# Reading a helical binder against the DjlA N-terminal domain

The target is the N-terminal domain of the bacterial co-chaperone DjlA. The binder covers a mostly helical surface with a mixed character. Acidic residues (Glu31, Glu42, Glu79, Asp87) and many asparagines surround greasier spots at Leu35, Ala38 and Met123, with the chain ends, Met1 and Phe134, close by.

Target sequence: MYLSNLNEKQKYLFLEFAYCLAVSDGNYSVEEQNLMNAYCNEMLITFDSTKIIDKLPEKIIEKINLECNEHEKKIFIFEALGLVLSDLDYTESEKQIINSALMKFGLKDEFRNECENIIREYMHLQNRLNSLIF

The starting binder is a 93-residue minibinder whose three helices all contribute contacts.

Starting binder: GAEEALRRAARLAFEAFREWKRALEEYEEEEEEDDEEEEEFLEEMRRGISLAYYLLWRADFLLQRGQDPNVEAMANSIEEILESILEALRARS

Predicted complex (target, then binder):
Amino acid sequence: MYLSNLNEKQKYLFLEFAYCLAVSDGNYSVEEQNLMNAYCNEMLITFDSTKIIDKLPEKIIEKINLECNEHEKKIFIFEALGLVLSDLDYTESEKQIINSALMKFGLKDEFRNECENIIREYMHLQNRLNSLIF
Amino acid sequence: GAEEALRRAARLAFEAFREWKRALEEYEEEEEEDDEEEEEFLEEMRRGISLAYYLLWRADFLLQRGQDPNVEAMANSIEEILESILEALRARS
Repeated sequence: MYLSNLNEKQKYLFLEFAYCLAVSDGNYSVEEQNLMNAYCNEMLITFDSTKIIDKLPEKIIEKINLECNEHEKKIFIFEALGLVLSDLDYTESEKQIINSALMKFGLKDEFRNECENIIREYMHLQNRLNSLIF
Repeated sequence: GAEEALRRAARLAFEAFREWKRALEEYEEEEEEDDEEEEEFLEEMRRGISLAYYLLWRADFLLQRGQDPNVEAMANSIEEILESILEALRARS
């Protein structure tokens, strides 16, 4: 939703963060791959994961903290949650990375919880309505 | 244009939903209800359709903000996902 608000440097930084989340448990699902590609199309950029230099979550999070203002940090968390919720496999390693980012950015658990609820609603609303009527 | 591309993707999403619903109903009516492989397949297709609807909602948000090139790129990505889902569902029918 808000990825197009980021500047080009921030867009690539987001994709590095998102890729780090997606591969954190050694499982890079089709849903995560599809969403990563869709994010690139939303931002009108291309992404080559083989060129990622820093793969450590802590280093990526520090770069985001330096390169992003307060609302841009919120965008990063909201959009990353979309990725981790896309395959229903919100792992402990993904949770730890998200929580580290929240702590570094000074964001509250309530913000994360509300984002998760909103994303789940968006993902299921149309299928619920379709199933009710058809 | 962007709006036309989004409408086309939305129609394809509903078609994928209908094919998935048909496959689910056939599975539930047959004595194969304990087939774990088919249940996993149908759940995977359902997740893909949910993802497509999530992406449609994101694209609509951008369309209302006048970001037409972004919407067109997203609509094409959504169609690719949905065509893969439809192909998989129809190969199983």

Structures and outcomes alike are computed: a prediction model judges each variant, and nothing here is measured. Each round applies its edits to the current lead, the best design so far.

## F17Y and I81L

Against the target, the F17Y and I81L variant is predicted to perform worse than the current lead, which stays unchanged. Binder Phe17, on helix 1, rests against target Asn130, and Tyr17 still does. On helix 3, Ile81 covers target Asn34, but Leu81 hardly reaches it. Binder Lys21 also loses its hydrogen bond to the backbone of target Phe134. These lost contacts may explain the result, though the two edits cannot be separated.

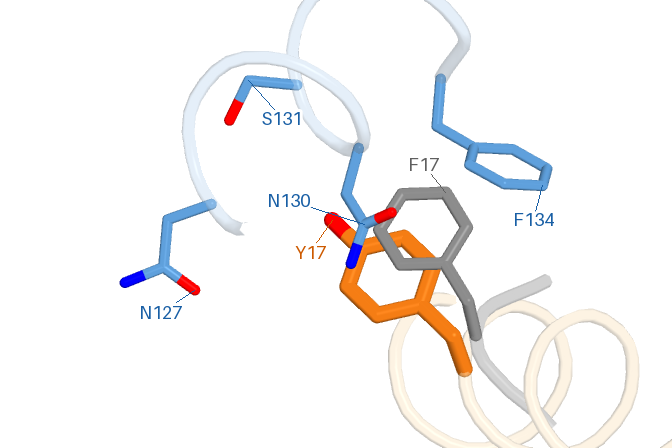
Close-up of F17Y, with target Asn127, Asn130, Ser131 and Phe134 in blue, the old side chain gray and the new one orange. Only one of the repeated predictions is pictured each time, with dashes for its possible hydrogen bonds; only those that persist from model to model count as bonds in the text.

## F61L and M74I

If F61L and M74I go ahead, the current lead is expected to remain the better binder of the target, so neither is kept. Phe61, on helix 2, touches target Met1 and Tyr2; the smaller Leu61 keeps only Met1. On helix 3, Ile74 holds the same contact with target Glu42 that Met74 had. Binder Arg65 gains a hydrogen bond to the backbone of Met1. The lost aromatic surface at 61 is a plausible cause, but not an isolated one.

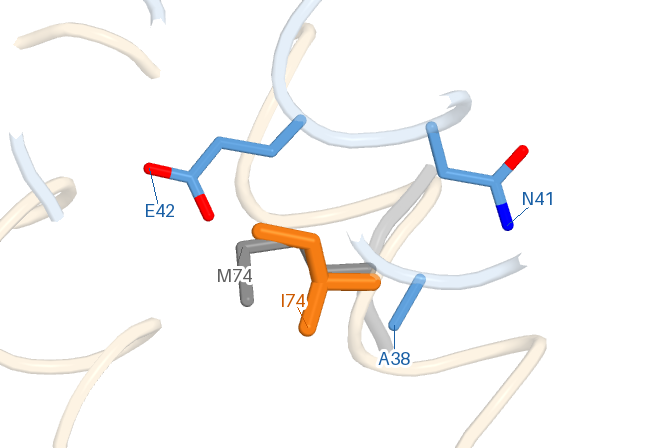
Close-up of M74I beside target Ala38, Asn41 and Glu42.

## R47K and L55A

The R47K and L55A variant is a drop: it is predicted to bind the target far worse, and the current lead stands. Both positions are on helix 2. Arg47 forms a salt bridge with target Glu31 and touches Leu88, while Leu55 sits against target Ala38. The model cannot place the variant reliably, so its new contacts cannot be read. Lysine keeps the positive charge, so charge alone does not explain the fall; alanine's smaller nonpolar surface may contribute.

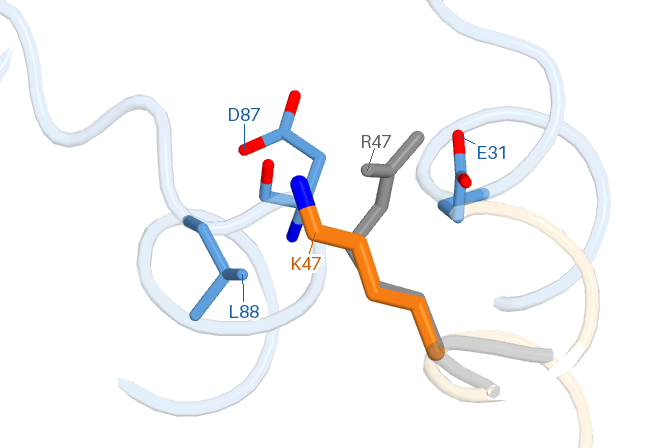
Close-up of R47K, laid onto the earlier design's pose, with target Glu31, Asp87 and Leu88.

## Y54F and M74R

Swapping in Y54F and M74R is predicted to leave a weaker binder of the target, and the current lead is retained. Tyr54, on helix 2, touches target Ile119, Tyr122 and Met123. Phe54 instead meets Leu35, Gly82 and Ser86. Arg74 keeps contact with target Glu42 and adds a salt bridge to it. Elsewhere, binder Lys21 loses its bond to the Phe134 backbone, while Phe17 and Arg18 gain contact with Phe134. The new salt bridge evidently does not offset the round's other changes.

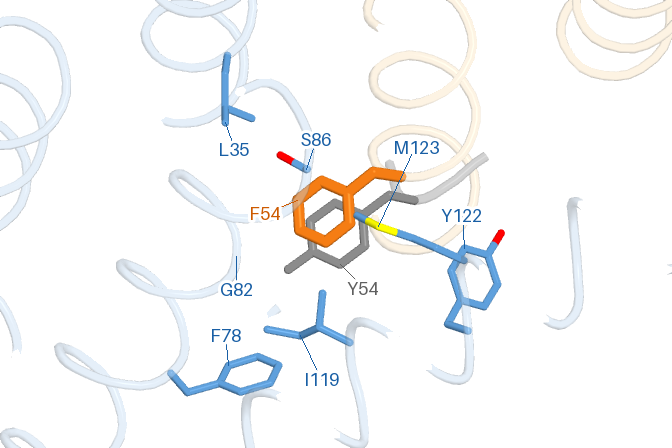
Close-up of Y54F among target Leu35, Phe78, Gly82, Ser86, Ile119, Tyr122 and Met123.

## R58S and M74Y

Scored: R58S and M74Y. Predicted verdict: a large loss, with the current lead unchanged. Arg58, on helix 2, lies against target Met1 and makes salt bridges with Glu42 and Glu79. Met74 touches Glu42 from helix 3. The variant has no reliable predicted placement, so its contacts offer no explanation. Serine is short and uncharged, however, so losing the pairing with two acids is a likely contributor.

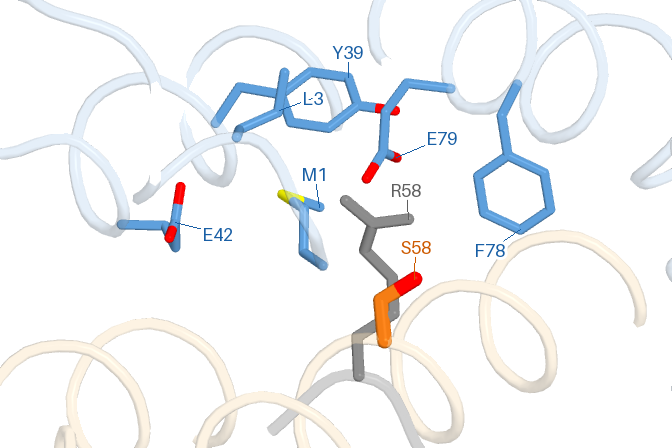
Close-up of R58S with target Met1, Leu3, Tyr39, Glu42, Phe78 and Glu79.

## I49V and L62N

With I49V and L62N installed, the binder is predicted to prove superior, and this variant becomes the current lead. Both edits are on helix 2. Residue 49 only grazes target Asn127 before and after. Leu62 gives up its contact with target Glu42, and Asn62 hydrogen-bonds to target Ser4 instead, a bond that binder Gln67 loses. Arg47 gains contact with target Asp87, and Ser77 with Ala38. The contacts do not show which edit helps.

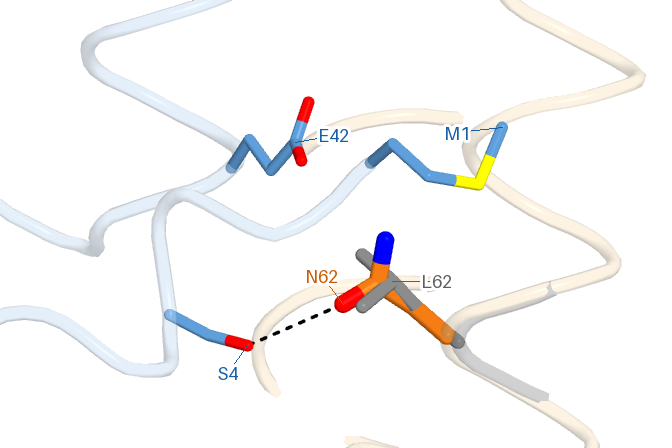
Close-up of L62N beside target Met1, Ser4 and Glu42.

## Y53D and R65W

Against the target, the Y53D and R65W variant is predicted to perform worse than the current lead, which is kept. On helix 2, Tyr53 touches target Gln126 and Asn127 and hydrogen-bonds to Asn130; Asp53 retains only Gln126. Arg65 hydrogen-bonds to target Asn5, whereas Trp65 finds no stable partner. Binder Ser50 also loses its bond to Asn127. Aspartate lacks the broad aromatic ring of tyrosine, which may be part of the cost.

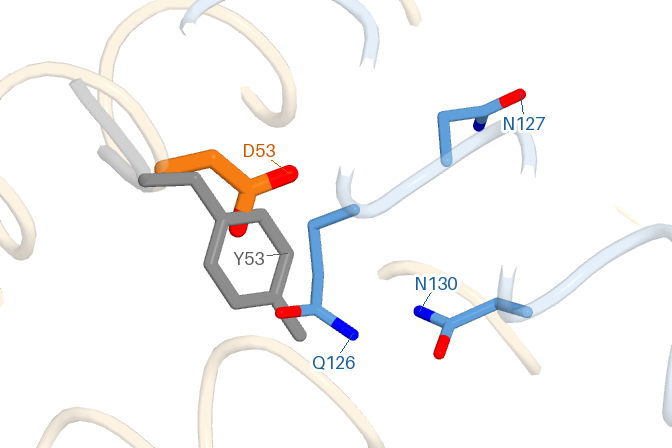
Close-up of Y53D with target Gln126, Asn127 and Asn130.

## L55E and E80Y

If L55E and E80Y go ahead, the current lead is expected to stay far the better binder of the target, so it is not replaced. Leu55, on helix 2, sits against target Leu35 and Ala38, and Glu55 makes only slight contact with either. On helix 3, Glu80 merely brushes target Asn37, and Tyr80 has no lasting contact. A charged side chain suits this nonpolar spot poorly, which probably accounts for much of the loss.

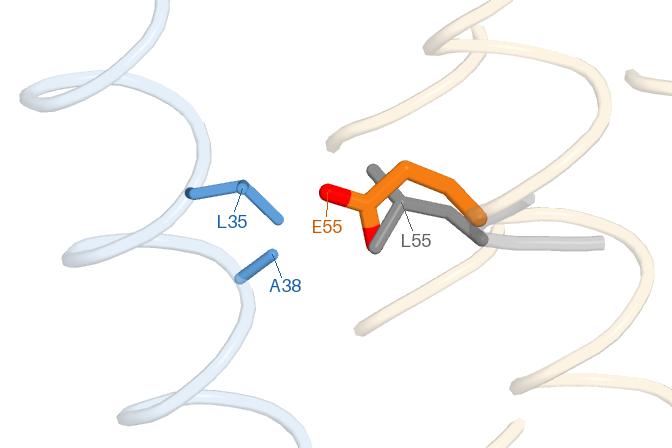
Close-up of L55E against target Leu35 and Ala38.

## R46S and A73E

The R46S and A73E variant brings no gain and no loss: predicted binding is about the same, and the current lead stays. Arg46, on helix 2, is marginal, only grazing target His124 and Asn127; Ser46 grazes Asn127 alone. On helix 3, Ala73 touches target Asn41, and the longer Glu73 reaches Leu44 as well. The small changes in contact fit the flat result.

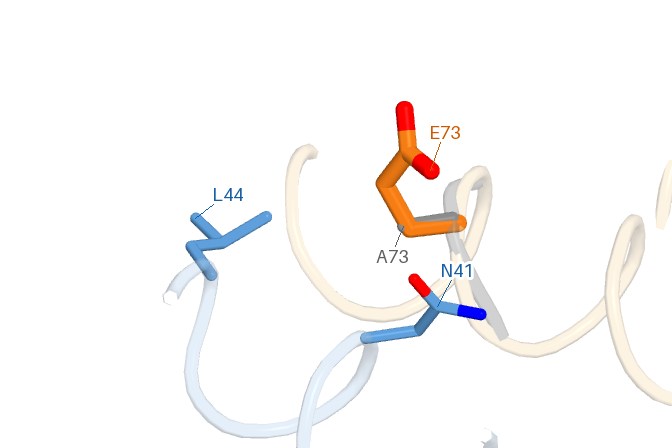
Close-up of A73E with target Asn41 and Leu44.

## S50M and A73G

Swapping in S50M and A73G is predicted to leave a weaker binder of the target, and the current lead is unchanged. On helix 2, Ser50 hydrogen-bonds to target Asn127 and to the backbone of Met123. Met50 trades these bonds for contact with Met123 and His124. On helix 3, Gly73 loses the contact Ala73 made with target Asn41. Binder Tyr53 also loses Asn127, and Ser77 loses Ala38. Either edit could be responsible.

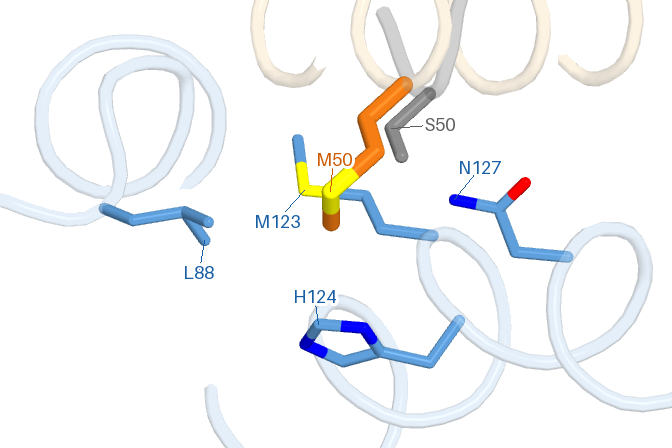
Close-up of S50M with target Leu88, Met123, His124 and Asn127.

## R47L and R58W

Scored: R47L and R58W. Predicted verdict: a large loss, so the current lead holds. Both edits remove a positive charge from helix 2. Arg47 pairs with target Glu31 and touches Asp87; Arg58 pairs with Glu42 and Glu79 and lies against Met1 and Tyr39. The variant's placement is too uncertain to read, but losing both arginines beside acidic residues is a reasonable explanation.

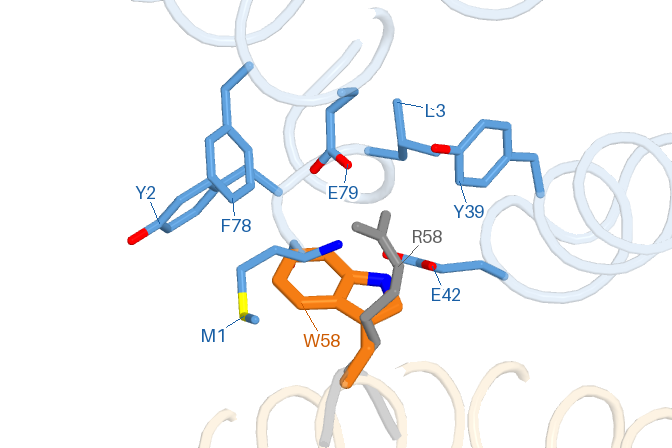
Close-up of R58W, laid onto the earlier design's pose, with target Met1, Tyr2, Leu3, Tyr39, Glu42, Phe78 and Glu79.

## N62L and M74L

With N62L and M74L installed, the binder is predicted to prove superior, and it becomes the current lead. Leucine returns at 62 on helix 2, exchanging the bond to target Ser4 for contact with Glu42. Binder Gln67 regains its own bond to Ser4. On helix 3, Leu74 keeps Met74's contact with Glu42 and adds Ala38. That extra nonpolar contact may help, though the credit cannot be divided.

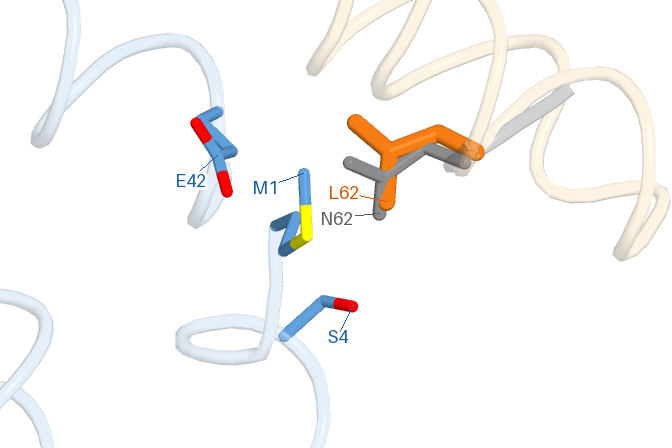
Close-up of N62L beside target Met1, Ser4 and Glu42.

## V49T and S50D

Against the target, the V49T and S50D variant is predicted to perform on par with the current lead, which is kept. On helix 2, Val49 only grazes target Asn127, while Thr49 hydrogen-bonds to it. Ser50 already bonds to Asn127; Asp50 does too, and adds a bond to His124. More polar contacts bring no predicted gain here, and the contacts do not say why.

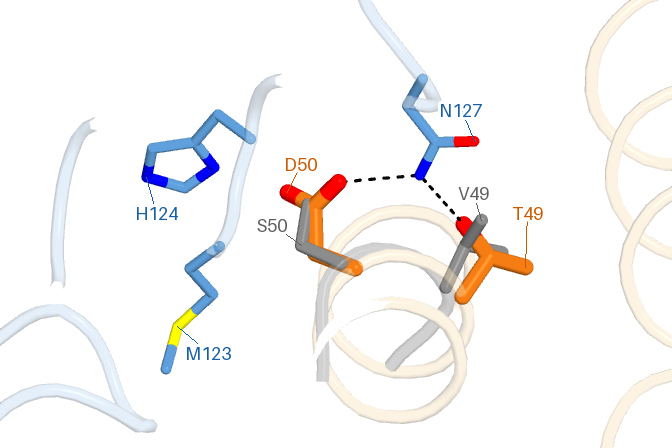
Close-up of S50D and V49T with target Met123, His124 and Asn127.

## Y53F and A73G

If Y53F and A73G go ahead, the current lead is expected to remain the better binder of the target, so it stays. Phe53, on helix 2, still touches target Gln126 and Asn130 but loses Tyr53's hydrogen bond to Asn130 and its contact with Asn127. Gly73, on helix 3, scarcely meets target Asn41. Binder Ser50 loses its bond to Asn127 as well. Phenylalanine has no hydroxyl to replace the lost bond, a possible part of the cost.

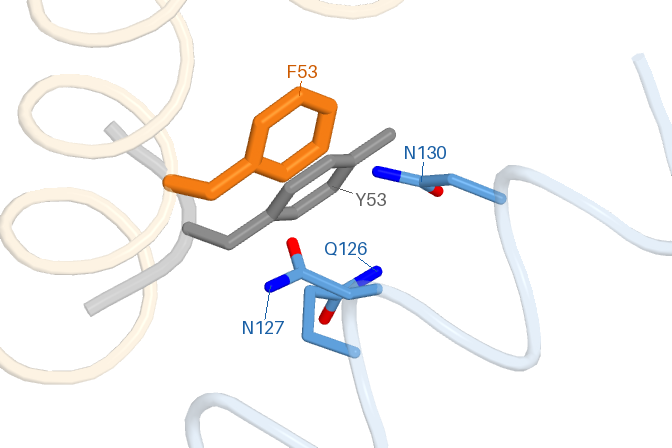
Close-up of Y53F with target Gln126, Asn127 and Asn130.

## K21L and R58Y

The K21L and R58Y variant is a drop: it is predicted to bind the target far worse, and the current lead remains. Lys21, on helix 1, hydrogen-bonds to the backbone of target Phe134. Arg58, on helix 2, pairs with Glu42 and Glu79. The new contacts cannot be trusted, because the variant has no dependable placement. Neither replacement carries a positive charge, so the lost pairing at 58 is a likely factor.

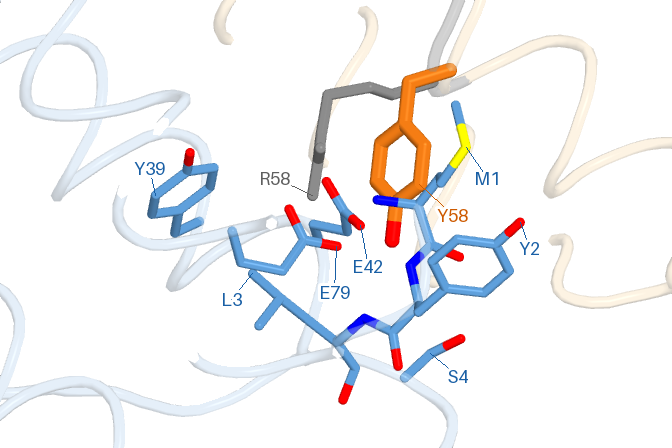
Close-up of R58Y, laid onto the earlier design's pose, with target Met1, Tyr2, Leu3, Ser4, Tyr39, Glu42 and Glu79.

## F14E and S50M

Swapping in F14E and S50M is predicted to leave a stronger binder of the target, and this variant becomes the current lead. On helix 1, Glu14 keeps Phe14's contact with target Phe134 but loses Asn130. On helix 2, Met50 gives up Ser50's bond to Asn127 and lies across Met123, Gln126 and Asn127. Binder Phe17 and Arg18 now reach Phe134, and the backbone of Tyr53 bonds to Tyr122. The wider contact at 50 may help, but F14E is not tested alone.

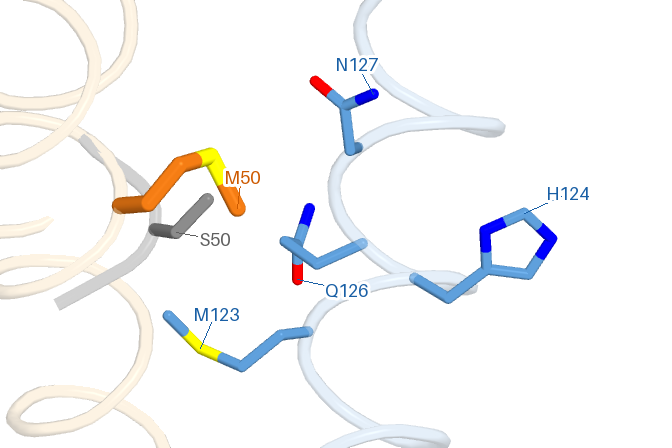
Close-up of S50M with target Met123, His124, Gln126 and Asn127.

## The final design

The last lead is the best overall, predicted to bind far better than the start, with a confidently modelled interface. It differs by F14E, I49V, S50M and M74L; position 62 is leucine again.

Final binder: GAEEALRRAARLAEEAFREWKRALEEYEEEEEEDDEEEEEFLEEMRRGVMLAYYLLWRADFLLQRGQDPNVEALANSIEEILESILEALRARS

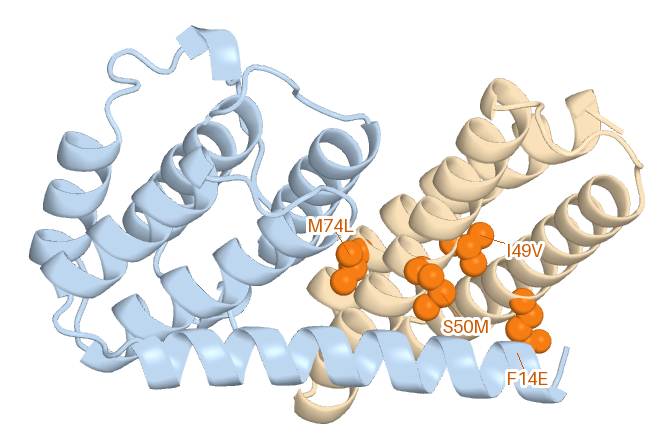
The whole final complex, target pale blue and binder pale orange, with side chains that differ from the start shown as orange spheres.

## What this target wants from a binder

The predictions favor a helix 2 that carries most of the interface. Arginine at 58 suits the acidic pair Glu42 and Glu79: serine, tryptophan and tyrosine all coincide with large losses. Arginine at 47, facing Glu31 and Asp87, also looks worth keeping, since lysine and leucine both fall in far worse rounds. Each of these edits had a partner, so the evidence is strong but not clean.

Leucine at 55 fits the nonpolar patch of Leu35 and Ala38; avoid shrinking it to alanine or charging it with glutamate. Keep tyrosine at 53, near Gln126 and Asn130, where aspartate and phenylalanine both accompany losses. Tyrosine at 54 is also the safer choice, on the evidence of one paired edit.

On helix 3, leucine at 74 is favored beside Ala38 and Glu42, while isoleucine, arginine and tyrosine all appear in losing rounds. At 73, avoid glycine, present in two losses; alanine and glutamate look interchangeable.

Some positions stay open. Methionine at 50 appears in both a losing and a winning round, so its value may depend on its partners. Position 62 accepts asparagine or leucine in improving rounds. Glutamate at 14 is compatible with the best design, but its own contribution is unknown.